A minibinder against an ATPase from Prochlorothrix hollandica

The binder covers a surface made almost entirely of helices, where leucines and a tyrosine lie among polar and charged side chains. This surface belongs to an ATPase from Prochlorothrix hollandica, and the sequence shown may be just one domain of that protein. Nothing here rests on a binding experiment: every structure and every effect is computed.

Target sequence: MVAGTREPGGKYEEALPLLERSLAIREQELGANDPSTATSLNNLALLYQSMGRYEEALPLFQRAVEIATQTLGPDHPNTQLFKQNLQILRDSLNP

Starting binder, 64 residues: MPPLKELSPAEREELFRIFREGGDEFGEATRRAAARLGLSPREVQHYRVDFLVEVAREELRRRR

A model of the two together, with the target as the first chain:
Amino acid sequence: MVAGTREPGGKYEEALPLLERSLAIREQELGANDPSTATSLNNLALLYQSMGRYEEALPLFQRAVEIATQTLGPDHPNTQLFKQNLQILRDSLNP
Amino acid sequence: MPPLKELSPAEREELFRIFREGGDEFGEATRRAAARLGLSPREVQHYRVDFLVEVAREELRRRR
């Protein structure tokens, strides 16, 4: 563990494996296409986006939108939120 | 692009409570936070990442 003051990127790096584990647990317990799994995908994507790792965030947002649309419907508040998050990322890639 | 709204410590705790109470209902929690605290969707997304990091740090402290 690095001594001294943590950098902002350090907090994201510390959180990453825990969010990955949370996703893996939900996939195992509930299935890859469960709406709760979509929420975990959205969370992991947000973390990657905050780290500037947009290429890794993009497919996770896309999958979260796909699952939520299929399972919850296009009008569900989660589906709308995940689509909005995906669009925010796309805007940052194509300003 | 407008700057993000700065949250007081009390406002930040209220936001995190909304997130905790919402569980997997992220869409509803986002709408509550926006209405209660006057946040835009971009601002809510920013602070949700802070919340996720805080939850992760709590998990790490429990492992020590």

At the outset, the binder's third helix runs across the target's Tyr12, Ala15, Leu18 and Leu46. Its second helix and the preceding loop meet the target's Thr39, Pro77, Asn78 and Leu81. Each candidate carries one swap in the binder and is compared with the incumbent, the best design up to that point.

1. E25D shortens a binder loop glutamate that only grazes the target's His76 and Asn78. The swap is predicted to diminish binding. Aspartate stays just as peripheral, while the binder's Arg48 loses contact with the target's Leu46. The local contacts offer no clear explanation.

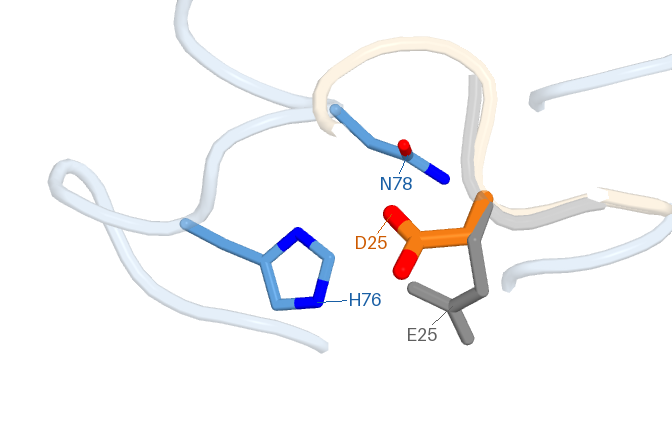
E25D beside the target's His76 and Asn78, with the old side chain in gray, the new one in orange and target residues in blue. Each close-up shows one of several predicted models, with close polar atoms joined by dashes; a bond that most other predictions lack is treated as absent in the text.

2. E28P places proline early in the second helix, where Glu28 brushes the target's Pro77. Predicted affinity is lower. The proline makes no lasting contact and the binder shifts, costing Phe26 its packing against the target's Thr39 and Asn43, and Gly27 its backbone hydrogen bond to the target's Asn78. Proline's rigid ring may disturb how these neighbors sit.

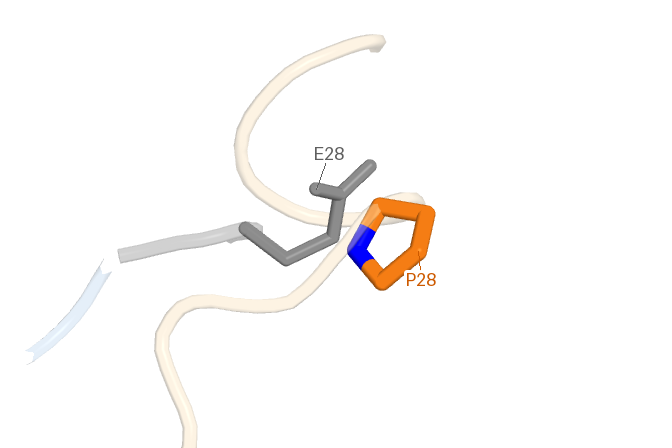
E28P, with no target residue near enough to be drawn.

3. G27I gives a branched side chain to the glycine whose backbone bonds to the target's Asn78. This is predicted to be severely damaging. Isoleucine lies against the target's Pro77, Asn78 and Leu81, but the hydrogen bond disappears, as do the contacts of the binder's Phe26. Its bulk probably holds the backbone away from the target.

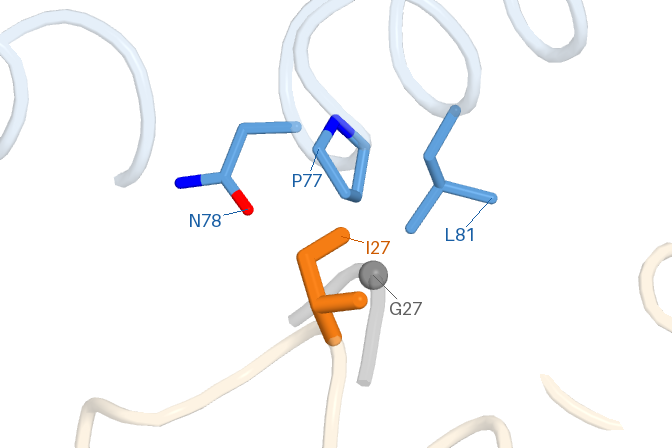
G27I with the target's Pro77, Asn78 and Leu81.

4. E28D keeps the charge but shortens the side chain that skims the target's Pro77. The swap is predicted to be tolerated, without displacing the incumbent. Aspartate rests on Pro77, and the binder's Arg48 gains a hydrogen bond to the target's Asn43, while the binder's Phe26 loses its links to Asn43 and Asn78. These changes may roughly cancel.

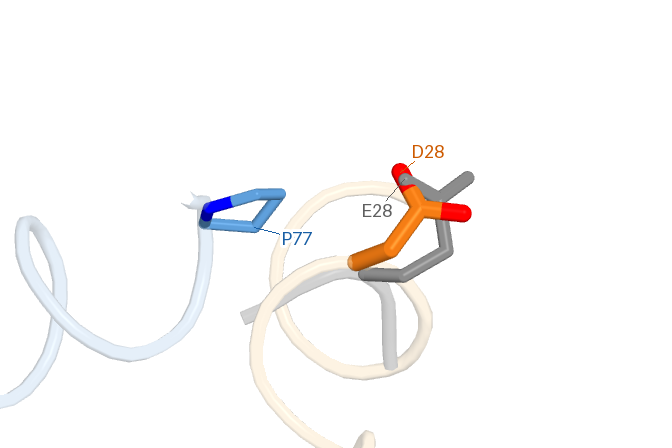
E28D next to the target's Pro77.

5. G27A adds only a methyl group to the glycine bonded to the target's Asn78. It is predicted to weaken binding. Alanine keeps that bond and touches the target's Pro77 and Leu81, yet the binder's Arg31 and Arg48 lose their packing. Since the larger isoleucine fares worse still, there appears to be little room for any side chain here.

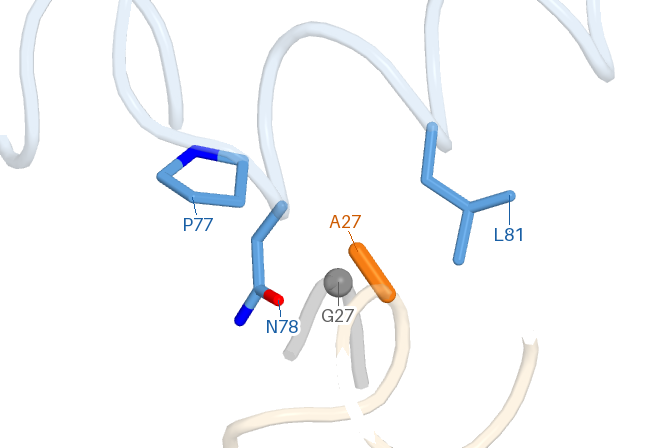
G27A with the target's Pro77, Asn78 and Leu81.

6. A56T enlarges a third-helix alanine nestled against the target's Ala15 and Leu18. The candidate has lower predicted affinity. Threonine touches the target's Leu18 and Leu19 instead, and the binder's Val53 moves from the target's Lys11 and Tyr12 to Ala15. The extra volume seems to unsettle the seating of the helix.

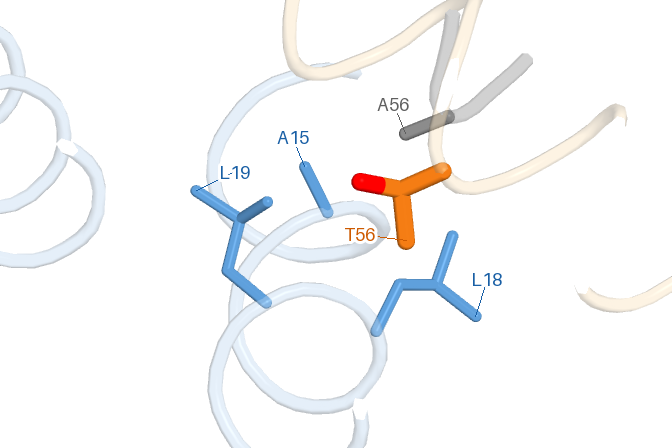
A56T among the target's Ala15, Leu18 and Leu19.

7. R48E reverses the charge of a binder arginine that leans on the target's Leu46. The reversal is predicted to be damaging. Glutamate hardly reaches the target's Asn43, and the binder changes position. Despite new contacts elsewhere, its Asp24 loses a salt bridge to the target's Arg26 and a backbone bond to the target's Asn78. Arginine's long hydrocarbon stem may cover the leucine better, although charge could also matter.

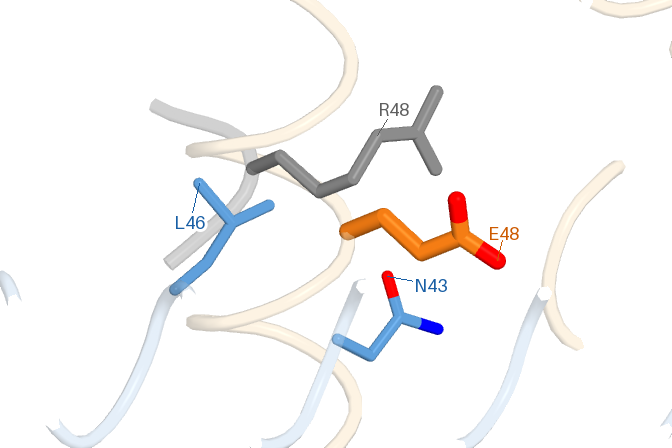
R48E near the target's Asn43 and Leu46.

8. V53D substitutes an acid for the valine packed against the target's Lys11 and Tyr12. Predicted affinity is far lower. No reliable binding arrangement emerges, so new contacts cannot be described. The likely cost is burying a water-loving carboxylate against an aromatic ring, which the nearby lysine apparently cannot offset.

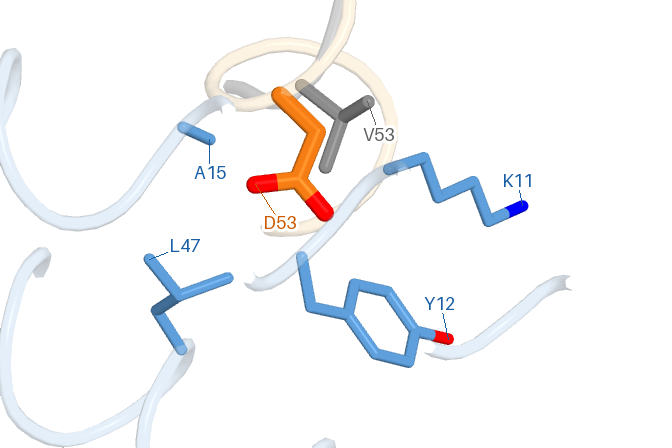
V53D laid onto the incumbent's pose, with the target's Lys11, Tyr12, Ala15 and Leu47.

9. V49R introduces a long, charged side chain where the binder's Val49 contacts the target's Tyr12 and Leu46. The swap is predicted to diminish binding. Arginine retains Leu46 and forms a hydrogen bond to the target's Ser50, but gives up Tyr12. An added polar bond seems poor compensation for nonpolar packing.

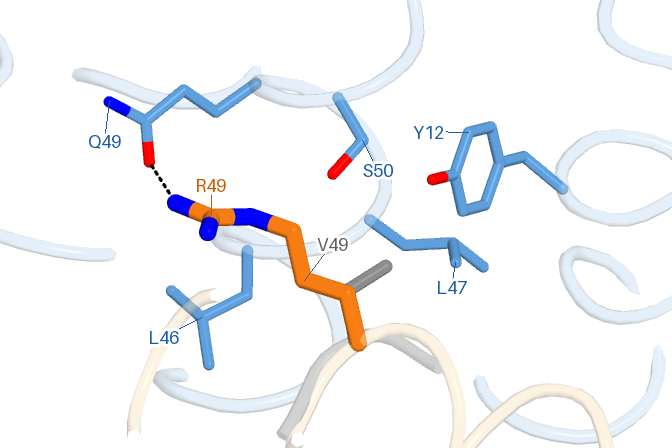
V49R with the target's Tyr12, Leu46 and Ser50.

10. V49L lengthens the same valine, between the target's Tyr12 and Leu46, while keeping it hydrophobic. This is predicted to weaken binding. Leucine holds Tyr12 but trades Leu46 for the target's Leu47, and the binder's Arg48 also leaves Leu46. Neither replacement keeps both of valine's partners, which suggests that shape matters as well as hydrophobicity.

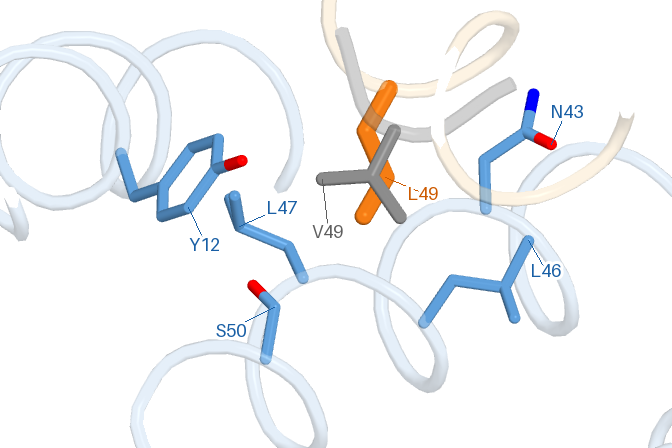
V49L with the target's Tyr12, Leu46 and Leu47.

11. F26P exchanges the phenylalanine at the start of the second helix for proline. The aromatic residue packs against the target's Thr39 and Asn43, with a backbone bond to Asn78. The swap is predicted to boost binding, and this candidate becomes the incumbent. Proline keeps Thr39 and fits against the target's Asn78, Leu81 and Phe82, though the backbone bond goes. The binder's Arg48 gains a hydrogen bond to the target's Asn43, while its Arg57 loses a salt bridge to the target's Glu14. The compact ring probably suits this nonpolar patch, and proline is often favorable where a helix begins.

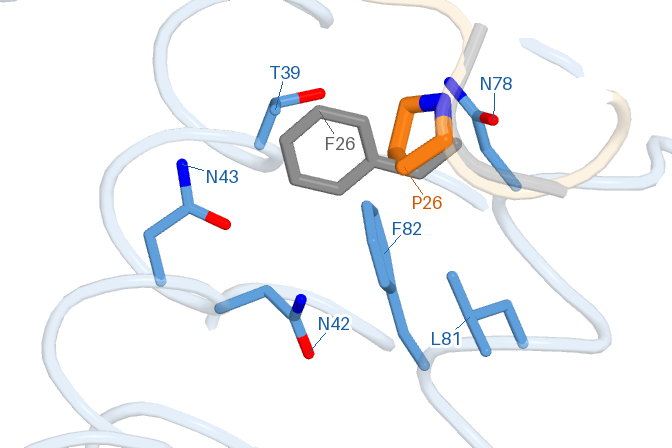
F26P with the target's Thr39, Asn43, Asn78, Leu81 and Phe82.

12. T30D, made alongside Pro26, replaces a second-helix threonine that rests on the target's Leu81. It is predicted to be advantageous, so the new incumbent carries both swaps. Aspartate still touches Leu81, and the binder's Arg48 loses its bond to the target's Asn43, so the contacts do not account for the gain. One possibility is that a negative charge near the amino end stabilizes the helix.

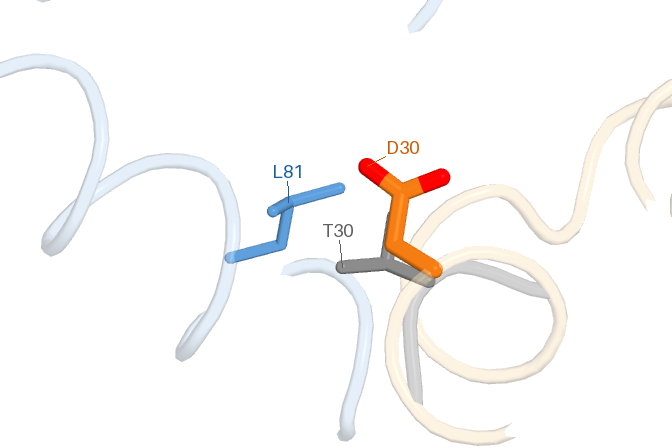
T30D beside the target's Leu81.

13. V55A trims a third-helix valine that has no sustained contact with the target. The swap is predicted to weaken binding greatly. Alanine makes no contact either, but the binder's Glu28 and Gln45 lose their packing against the target's Pro77 and Ile88, respectively. Valine may support the binder's own fold and thereby position both helices.

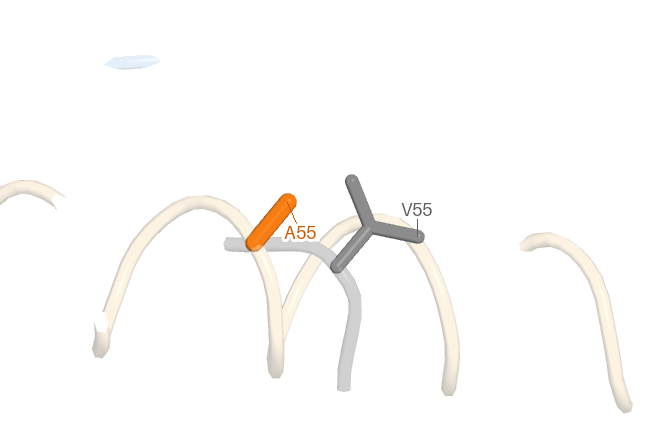
V55A, with no target residue within drawing range.

14. E25L makes the binder's loop glutamate, at the fringe of the target's His76 and Asn78, hydrophobic. Predicted affinity is essentially unchanged, and the incumbent stays. Leucine merely grazes the same residues, suggesting that neither the charge nor the added nonpolar surface contributes much.

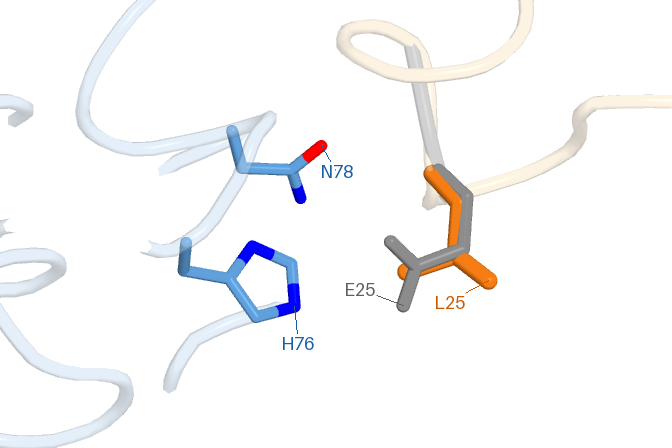
E25L near the target's His76 and Asn78.

15. E28P is now tested with Pro26 and Asp30 present, a setting in which the binder's Glu28 packs against the target's Pro77. The swap is predicted to be tolerated but is not carried forward. Proline preserves that contact, and the binder's Arg42 reaches the target's Ile88. The contrast with the second candidate suggests that the altered start of the helix accommodates this proline more easily.

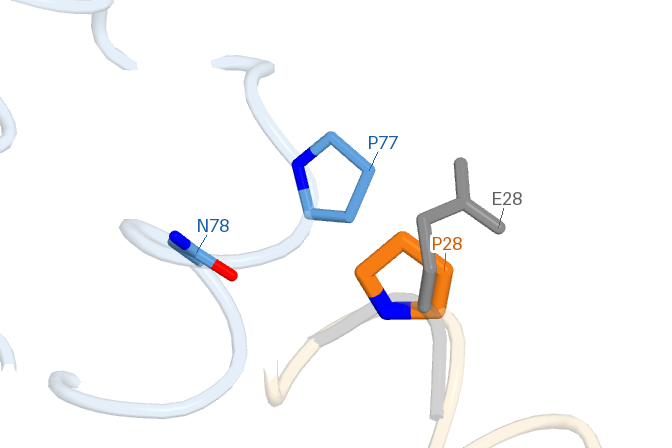
E28P with the target's Pro77 and Asn78.

16. E25D likewise returns in this background, shortening the glutamate that skirts the target's His76 and Asn78. Predicted binding stays about level, and the incumbent is retained. Aspartate only brushes Asn78, with nothing lost elsewhere. Its earlier penalty therefore seems to depend on the surrounding sequence.

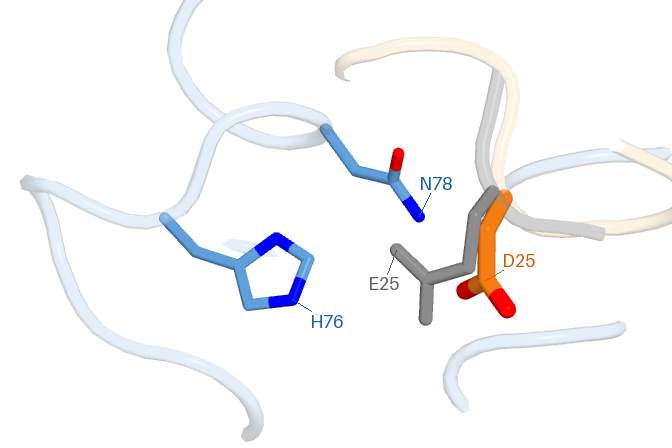
E25D beside the target's His76 and Asn78.

17. A56L puts a large hydrophobic side chain in place of the alanine facing the target's Ala15 and Leu18. It is predicted to diminish binding. Leucine keeps both partners and adds the target's Leu19, but the binder's Glu28 loses the target's Pro77. Since threonine is also unfavorable here, size is a likelier problem than polarity.

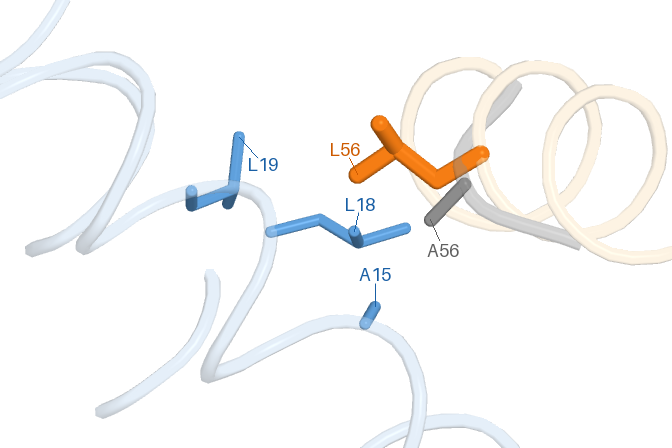
A56L among the target's Ala15, Leu18 and Leu19.

The best design overall carries F26P and T30D. Its predicted binding is far stronger than that of the starting binder, and its interface is modelled with confidence.

Final binder: MPPLKELSPAEREELFRIFREGGDEPGEADRRAAARLGLSPREVQHYRVDFLVEVAREELRRRR

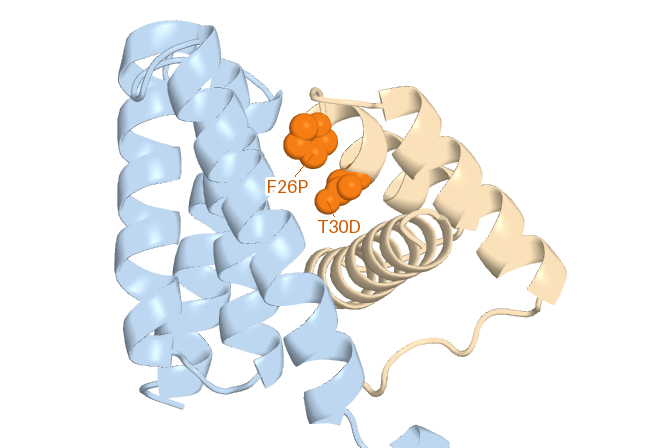
The final complex, with the target in pale blue, the binder in pale orange and the side chains that differ from the start as orange spheres.

The predictions favor a close fit at both ends of this surface. In the binder's second helix, they favor proline at 26 against the target's Thr39, Leu81 and Phe82, glycine at 27 with its backbone bonded to the target's Asn78, and aspartate at 30 beside Leu81. The binder's Asp24 and Gln45 supply polar links to the target's Arg26 and Gln49, respectively, although neither is tested by a swap. Along the third helix, the predictions prefer arginine at 48 over the target's Leu46, compact valines at 49 and 53 around its Tyr12, and alanine at 56 against its Ala15 and Leu18. The binder's Val55 is worth keeping despite lying outside the interface, whereas positions 25 and 28 accept the swaps tried once Pro26 and Asp30 are present. The predictions argue against added bulk at binder positions 27, 49 and 56, and against acids at 48 and especially 53.